# Mutating a minibinder against a bacterial PTS EIIA protein

The target is a bacterial PTS EIIA type-2 domain-containing protein, possibly represented here by a single domain, and the binder is a 67-residue minibinder.

Target sequence: MEQNERGVISEDLIFLDQEVTSQDEVLQIIVNNAQTNGYVTDKDKLYEAVKKREQEVPTAIGYSIAIPHGKTDAVSYPFISFLRTTEEIKWTEENEERVRLIFLIGVPNESENNLHLKFISQLSKKLLDQEFRTKLMAQTSSNGAFKQLNSIEI

Starting design: MLTLEERLRRVAERRDPNYRDDSVIIMAIEMILDLIDEDSEDEEDREIAIEALEGLLDIYERYFLNQ

The design sits on the target through its second and third helices. Along helix 2, binder S23, V24 and M27 meet target loop residue I61, while M31 and L35 rest on target strand residues H69 and I105. Binder I32 lies against the target helix carrying L117, I120 and S121, and D34 forms a salt bridge with target R53. Binder helix 3 runs from D45, hydrogen-bonded to target N114, past I48 and A52 to L56 and I59 at target K125.

Each candidate is made from the incumbent, the best design so far, and compared with it. All mutations are in the binder. Every structure, gain, loss and tie described here is a computational estimate, not a measurement.

## A28V + I32T + A52I

This candidate underperforms the starting design in silico by a wide margin. On helix 2, V28 gains packing against target S124, but T32 only grazes target L117, giving up isoleucine's contacts with I120 and S121. On helix 3, I52 reaches target K118 but loses the backbone hydrogen bond to S121. A small polar residue facing a hydrophobic patch is a plausible cost, though the mutations cannot be separated.

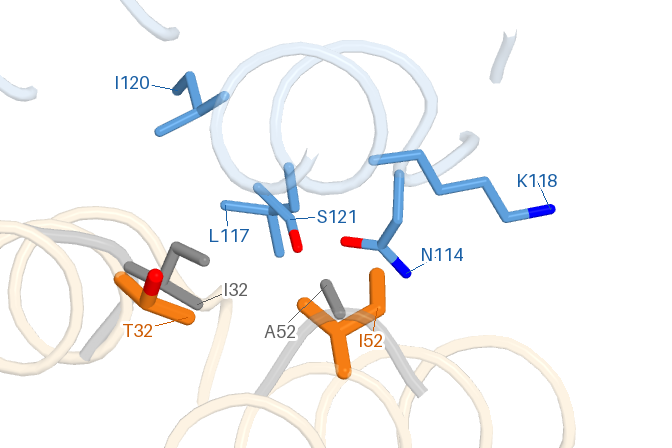
A52I and I32T beside target L117, K118, I120 and S121, with old side chains in gray, new ones in orange and target residues in blue. Here and below, any dashes link polar atoms that lie close in one sampled model; the discussion ignores those that don't recur across predictions.

## L35Y + L56F

The pair is predicted to impair binding severely, and the model finds no reliable placement for the binder. Previously, L35 packed against target H69, I105 and V107, and L56 against S121 and K125. Aromatic rings may be too bulky for these sites, but there are no new contacts to check.

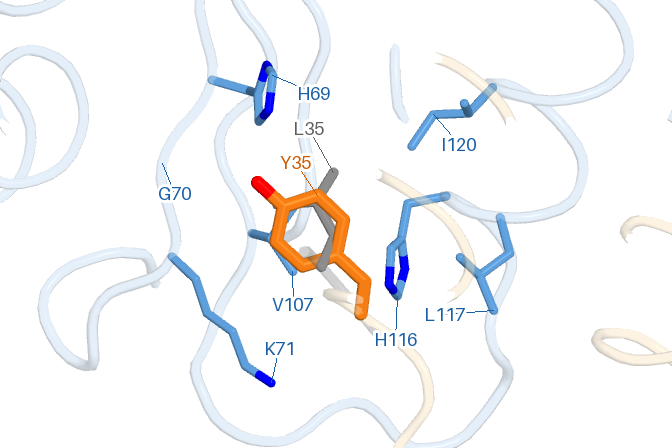
L35Y with target H69, K71, V107, L117 and I120.

## R20E + I25K + A49R

By the model, this candidate is far less likely to bind, and its position on the target is uncertain. In the incumbent, R20 only brushes target I61, I25 rests on L128, and A49 on N114. Putting long, charged side chains at the latter two nonpolar positions could be costly, although that remains an inference.

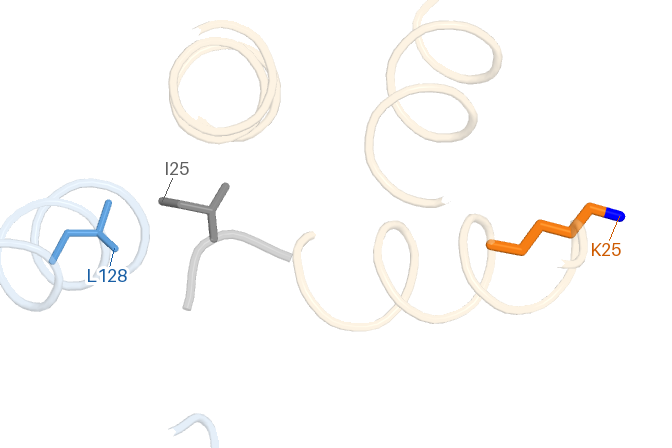
I25K near target L128, with the variant laid onto the earlier design's pose.

## I36F + A52D + L56F

These mutations underperform heavily in silico. Loop residue F36 keeps its backbone hydrogen bond to target K71 and adds packing on N114, while F56 adds target S124. D52 still hydrogen-bonds to target S121 but no longer packs on L117, and binder M31 and I32 lose hydrophobic contacts. A new salt bridge from binder E30 to target R53 does not rescue the candidate, perhaps because the central packing has loosened.

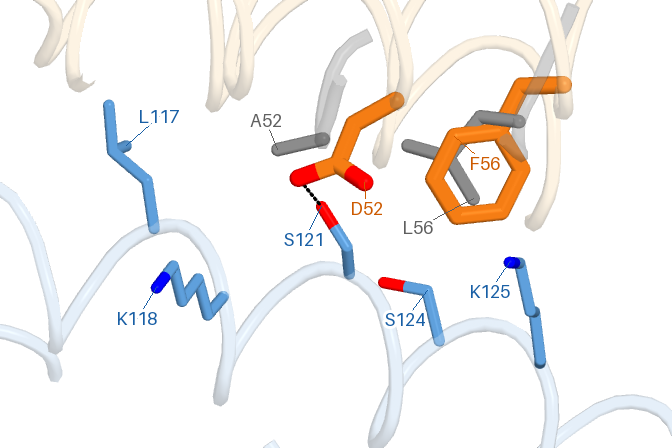
L56F and A52D beside target L117, K118, S121, S124 and K125.

## L35E + D37G + L56Y

A large loss of binding is predicted, with no dependable model of the complex. Glutamate puts a charge where L35 met target I105 and V107, which is probably unfavorable. Glycine may loosen the loop where D37 lightly touched target K71, and tyrosine enlarges the side chain facing target S121 and K125.

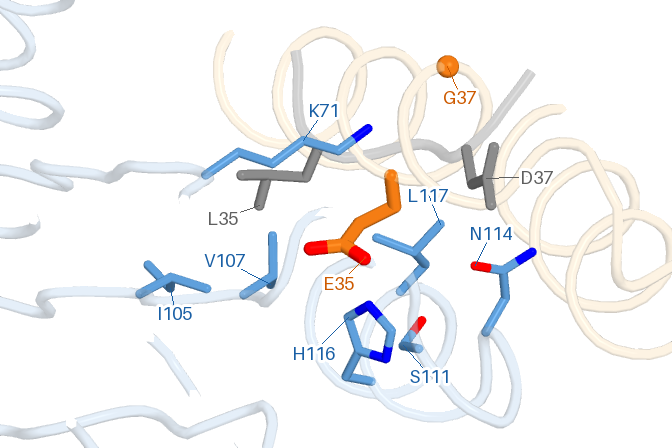
L35E and D37G near target K71, I105, V107 and L117, with the variant laid onto the earlier design's pose.

## S23R + L35A + D45N

This candidate outperforms the starting design in silico and becomes the incumbent. S23 only packed on target I61, whereas R23 keeps that contact, hydrogen-bonds to the backbone of target A60 and I61, and forms a salt bridge with E97. Arginine's reach and positive charge appear to suit this loop region.

A35 leaves target H69, I105 and V107 and packs on L117. N45 retains the contacts with target N113 and the N114 backbone, trading a side-chain hydrogen bond with N114 for one to the backbone of E112. Unlike aspartate, its amide can donate to a backbone carbonyl. All three mutations carry forward, with the credit shared.

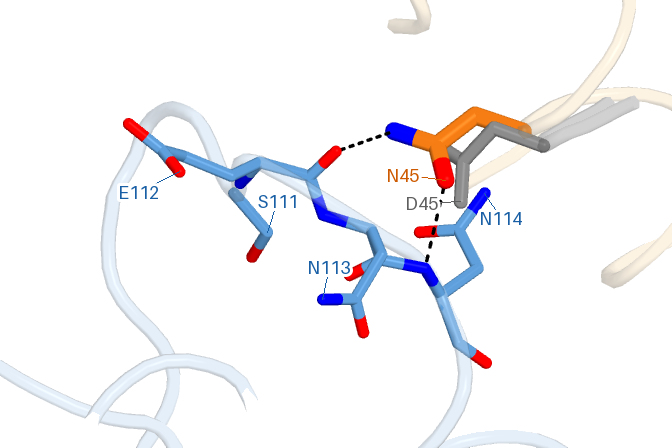
D45N beside target S111, E112, N113 and N114.

## E38D + N45V + I48L

Binding is predicted to be much weaker than the incumbent's. Loop residue D38 preserves the salt bridge to target K71. V45, however, only packs on target N114, without asparagine's hydrogen bonds, and L48 loses target L115. The salt bridge from binder E51 to target K118 also goes. The start of helix 3 seems to have lost its polar anchor.

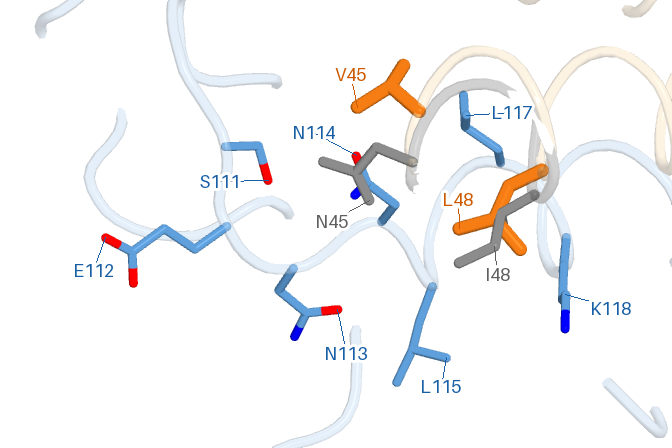
N45V and I48L near target E112, N113, N114, L115 and K118.

## A49S + A52P + L56G

The model rates this candidate much less likely to bind and cannot place it with confidence. All three sites are in helix 3, where A49 packed on target N114, A52 on L117 and K118, and L56 on S121. Proline removes a backbone hydrogen-bond donor and glycine adds flexibility, so the helix itself may be disrupted.

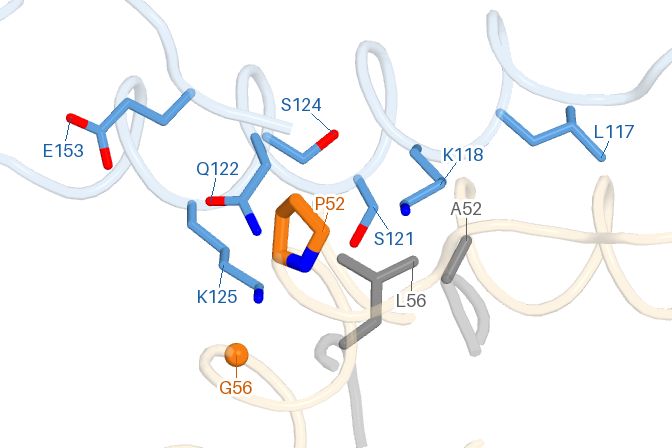
A52P and L56G near target L117, K118, S121 and K125, with the variant laid onto the earlier design's pose.

## I25Y + N45L

In silico, the pair falls far below the incumbent. Y25 keeps target L128 but loses S124. L45, like valine before it, packs on target N114 without hydrogen bonds, and neighboring binder residues I48 and A49 lose contacts. The repeated pattern suggests that position 45 needs a polar side chain, although neither hydrophobic substitution is tested alone.

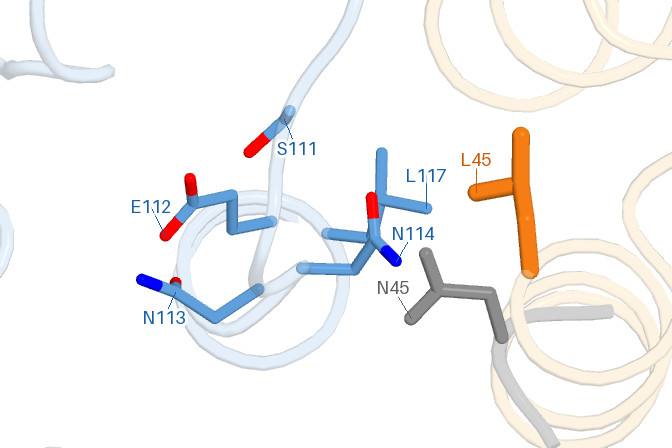
N45L beside target E112, N113, N114 and L117.

## I48M + E51P + L56F

These mutations are predicted to impair binding sharply, leaving no trustworthy pose. In the incumbent, I48 packs on target N114, L115 and K118, E51 pairs with K118, and L56 touches S121. Proline cannot make that salt bridge and probably distorts helix 3, which obscures any effect of the methionine or phenylalanine.

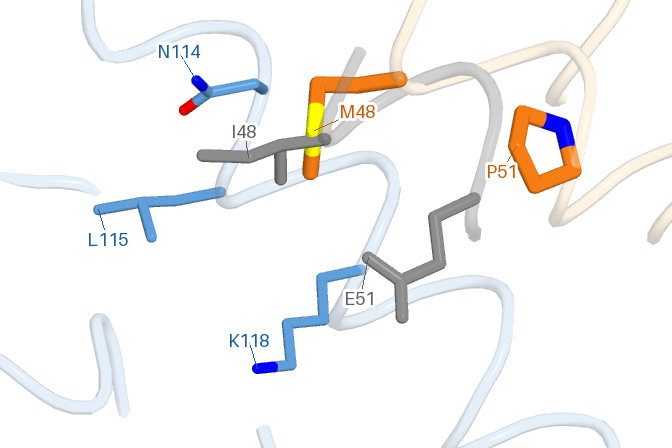
I48M and E51P with target N114, L115 and K118.

## D39E + I59N

This candidate underperforms the incumbent in silico. The longer E39 loses the loop's hydrogen bond to target N114 and only skims S111 and N114. N59 still packs on target K125, but a polar amide may suit the lysine's aliphatic stem less well than isoleucine does. Either change could account for the decline.

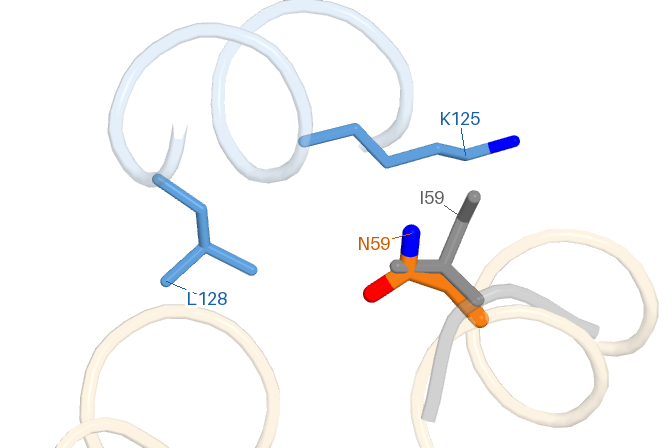
I59N near target K125 and L128.

## R20N + V24I

The pair is predicted to improve binding, and both mutations enter the new incumbent. N20 gives up arginine's salt bridge to target E97 and packs on target G62 and Y63. I24 keeps target I61, S124, L127 and L128 and adds Y63, so its extra carbon plausibly fills this largely hydrophobic site better. Binder D21 also gains packing on target L128. The gain comes despite the loss of binder E38's salt bridge to target K71 and D39's hydrogen bond to N114, suggesting that these loop contacts are dispensable.

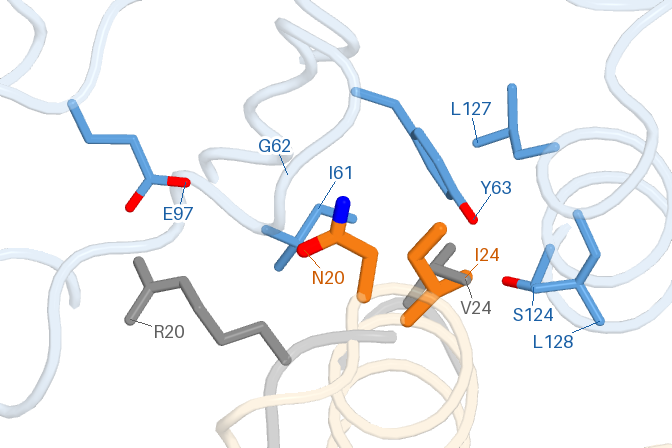
V24I and R20N among target I61, G62, Y63, E97, S124, L127 and L128.

## I36M + G55D

Predicted binding is essentially unchanged, so the incumbent stays. I36 has no stable target contact at this stage, and M36 merely brushes target K71 and L117. G55 hardly touched the target, while D55 hydrogen-bonds to target Q122. Both sites appear peripheral, and an exposed hydrogen bond may gain little over one to water.

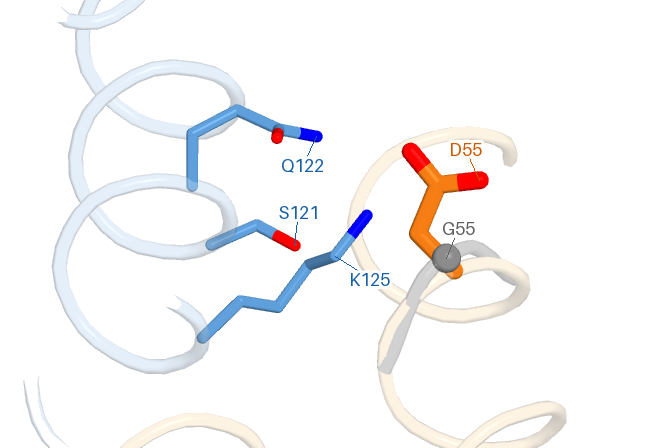
G55D beside target S121, Q122 and K125.

## I25V + R46N + L56Y

This combination is far less likely to bind, by the model. V25 still packs on target L128, and N46 loses only a faint contact with N114. Y56 extends leucine's contact with target S121 to S124 and K125 and adds hydrogen bonds to the target backbone. Meanwhile, binder N45 loses packing on target N113 and its hydrogen bond to the N114 backbone. The larger ring may shift helix 3, trading a local gain for a distant loss.

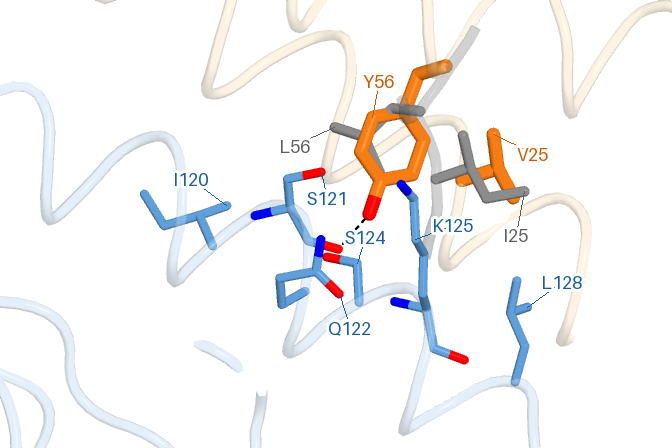
L56Y and I25V near target S121, S124, K125 and L128.

## A35L + I59T

The candidate is predicted to bind more weakly than the incumbent. Restoring L35 recovers packing on target H69, I105 and V107, and binder D34 regains its contacts with target R53 and H69. However, D34 loses its backbone hydrogen bond to target K71, binder N45 and A49 stop packing on N114, and T59 only grazes K125 and L128. Leucine may change how the binder sits, or the smaller threonine may be responsible.

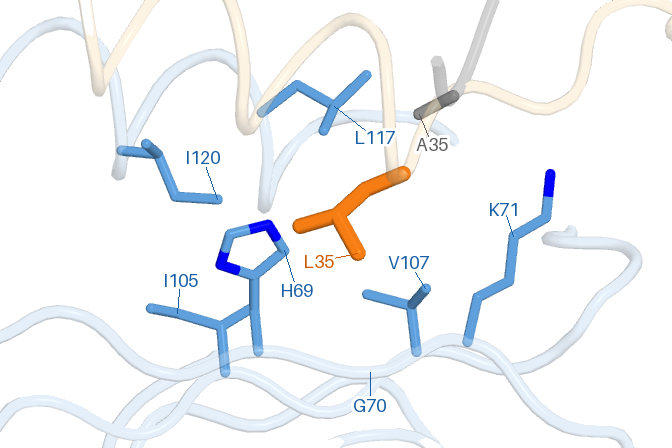
A35L among target H69, K71, I105, V107 and L117.

## D21H + N45D

Together these underperform in silico. D21 hydrogen-bonded to target Y63 and packed on L128, whereas H21 scarcely reaches either. D45 keeps asparagine's contacts and adds a hydrogen bond to target N114, so the local contacts at 45 do not explain the drop. The weakened start of helix 2 is a likelier cause, though binder A52 also loses packing on target L117 and K118.

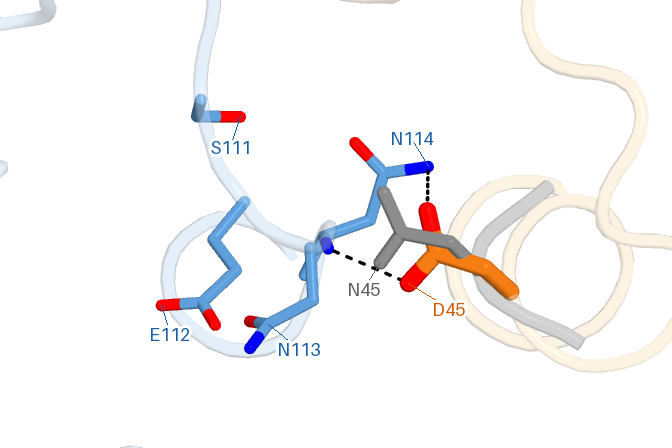
N45D beside target S111, E112, N113 and N114.

## M31T + A35L + G55D

The model makes this candidate less likely to bind than the incumbent. T31 keeps target H69 and gains I120 but loses methionine's reach to I67 and I105. L35 again packs on target H69, I105 and V107, and again binder N45 stops packing on target N114. D55 hydrogen-bonds to target Q122 and forms a salt bridge with K125. Since G55D was part of a neutral pair, suspicion falls mainly on the other two mutations.

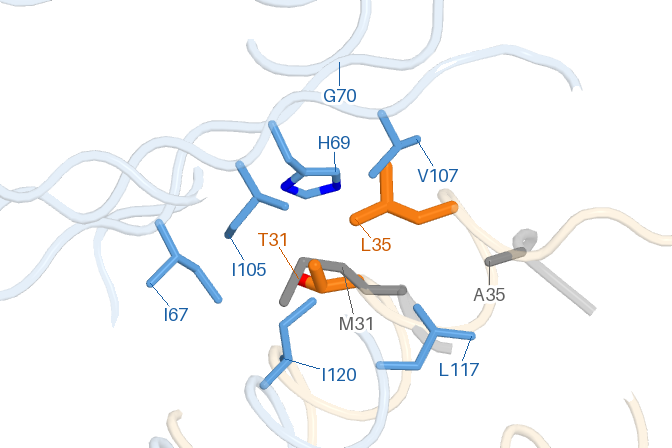
A35L and M31T among target I67, H69, I105, V107, L117 and I120.

## The resulting design

The best design overall carries R20N + S23R + V24I + L35A + D45N. It outperforms the start in silico by a wide margin, and its interface is predicted with confidence.

Final sequence: MLTLEERLRRVAERRDPNYNDDRIIIMAIEMILDAIDEDSEDEENREIAIEALEGLLDIYERYFLNQ

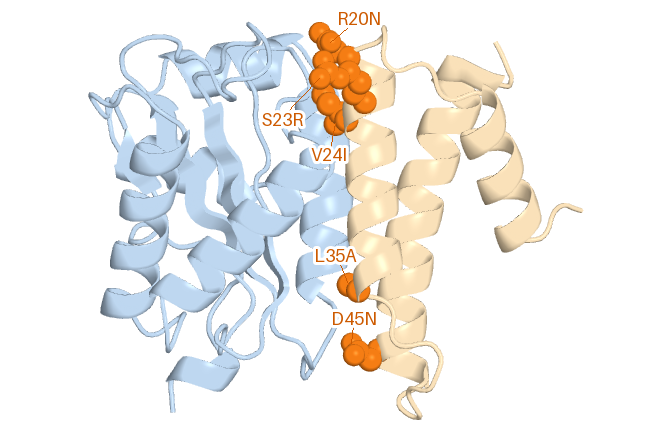
The final complex, with the target in pale blue, the binder in pale orange and the side chains that differ from the start as orange spheres.

## What this target wants from a binder

The predictions favor a hydrophobic face on binder helix 2. I24 fits among target I61, Y63, L127 and L128, and I25 also rests on L128. The flexible M27 and M31 reach target I67, with M31 extending to H69 and I105, while I32 and a small A35 meet L117. Polar residues border this face, with N20 against target G62 and Y63, D21 hydrogen-bonded to Y63, and R23 engaging the A60 backbone and E97.

On helix 3, they favor a short hydrogen-bonding side chain at 45 for the target's N114 loop, with asparagine in the best design. Beyond it, I48 and the small A49 and A52 pack along target N114 to K118, and E51 pairs with K118. Aliphatic L56 and I59 meet target S121 and K125.

The model disfavors candidates with hydrophobic residues at 45, prolines in helix 3, aromatics at 56, larger side chains at 35 or 52, or small polar replacements at 31, 32 and 59. Because mutations always come in groups, these are patterns and not isolated effects. Added contacts alone do not bring a predicted gain, and they often coincide with losses in the central packing or at the N114 anchor.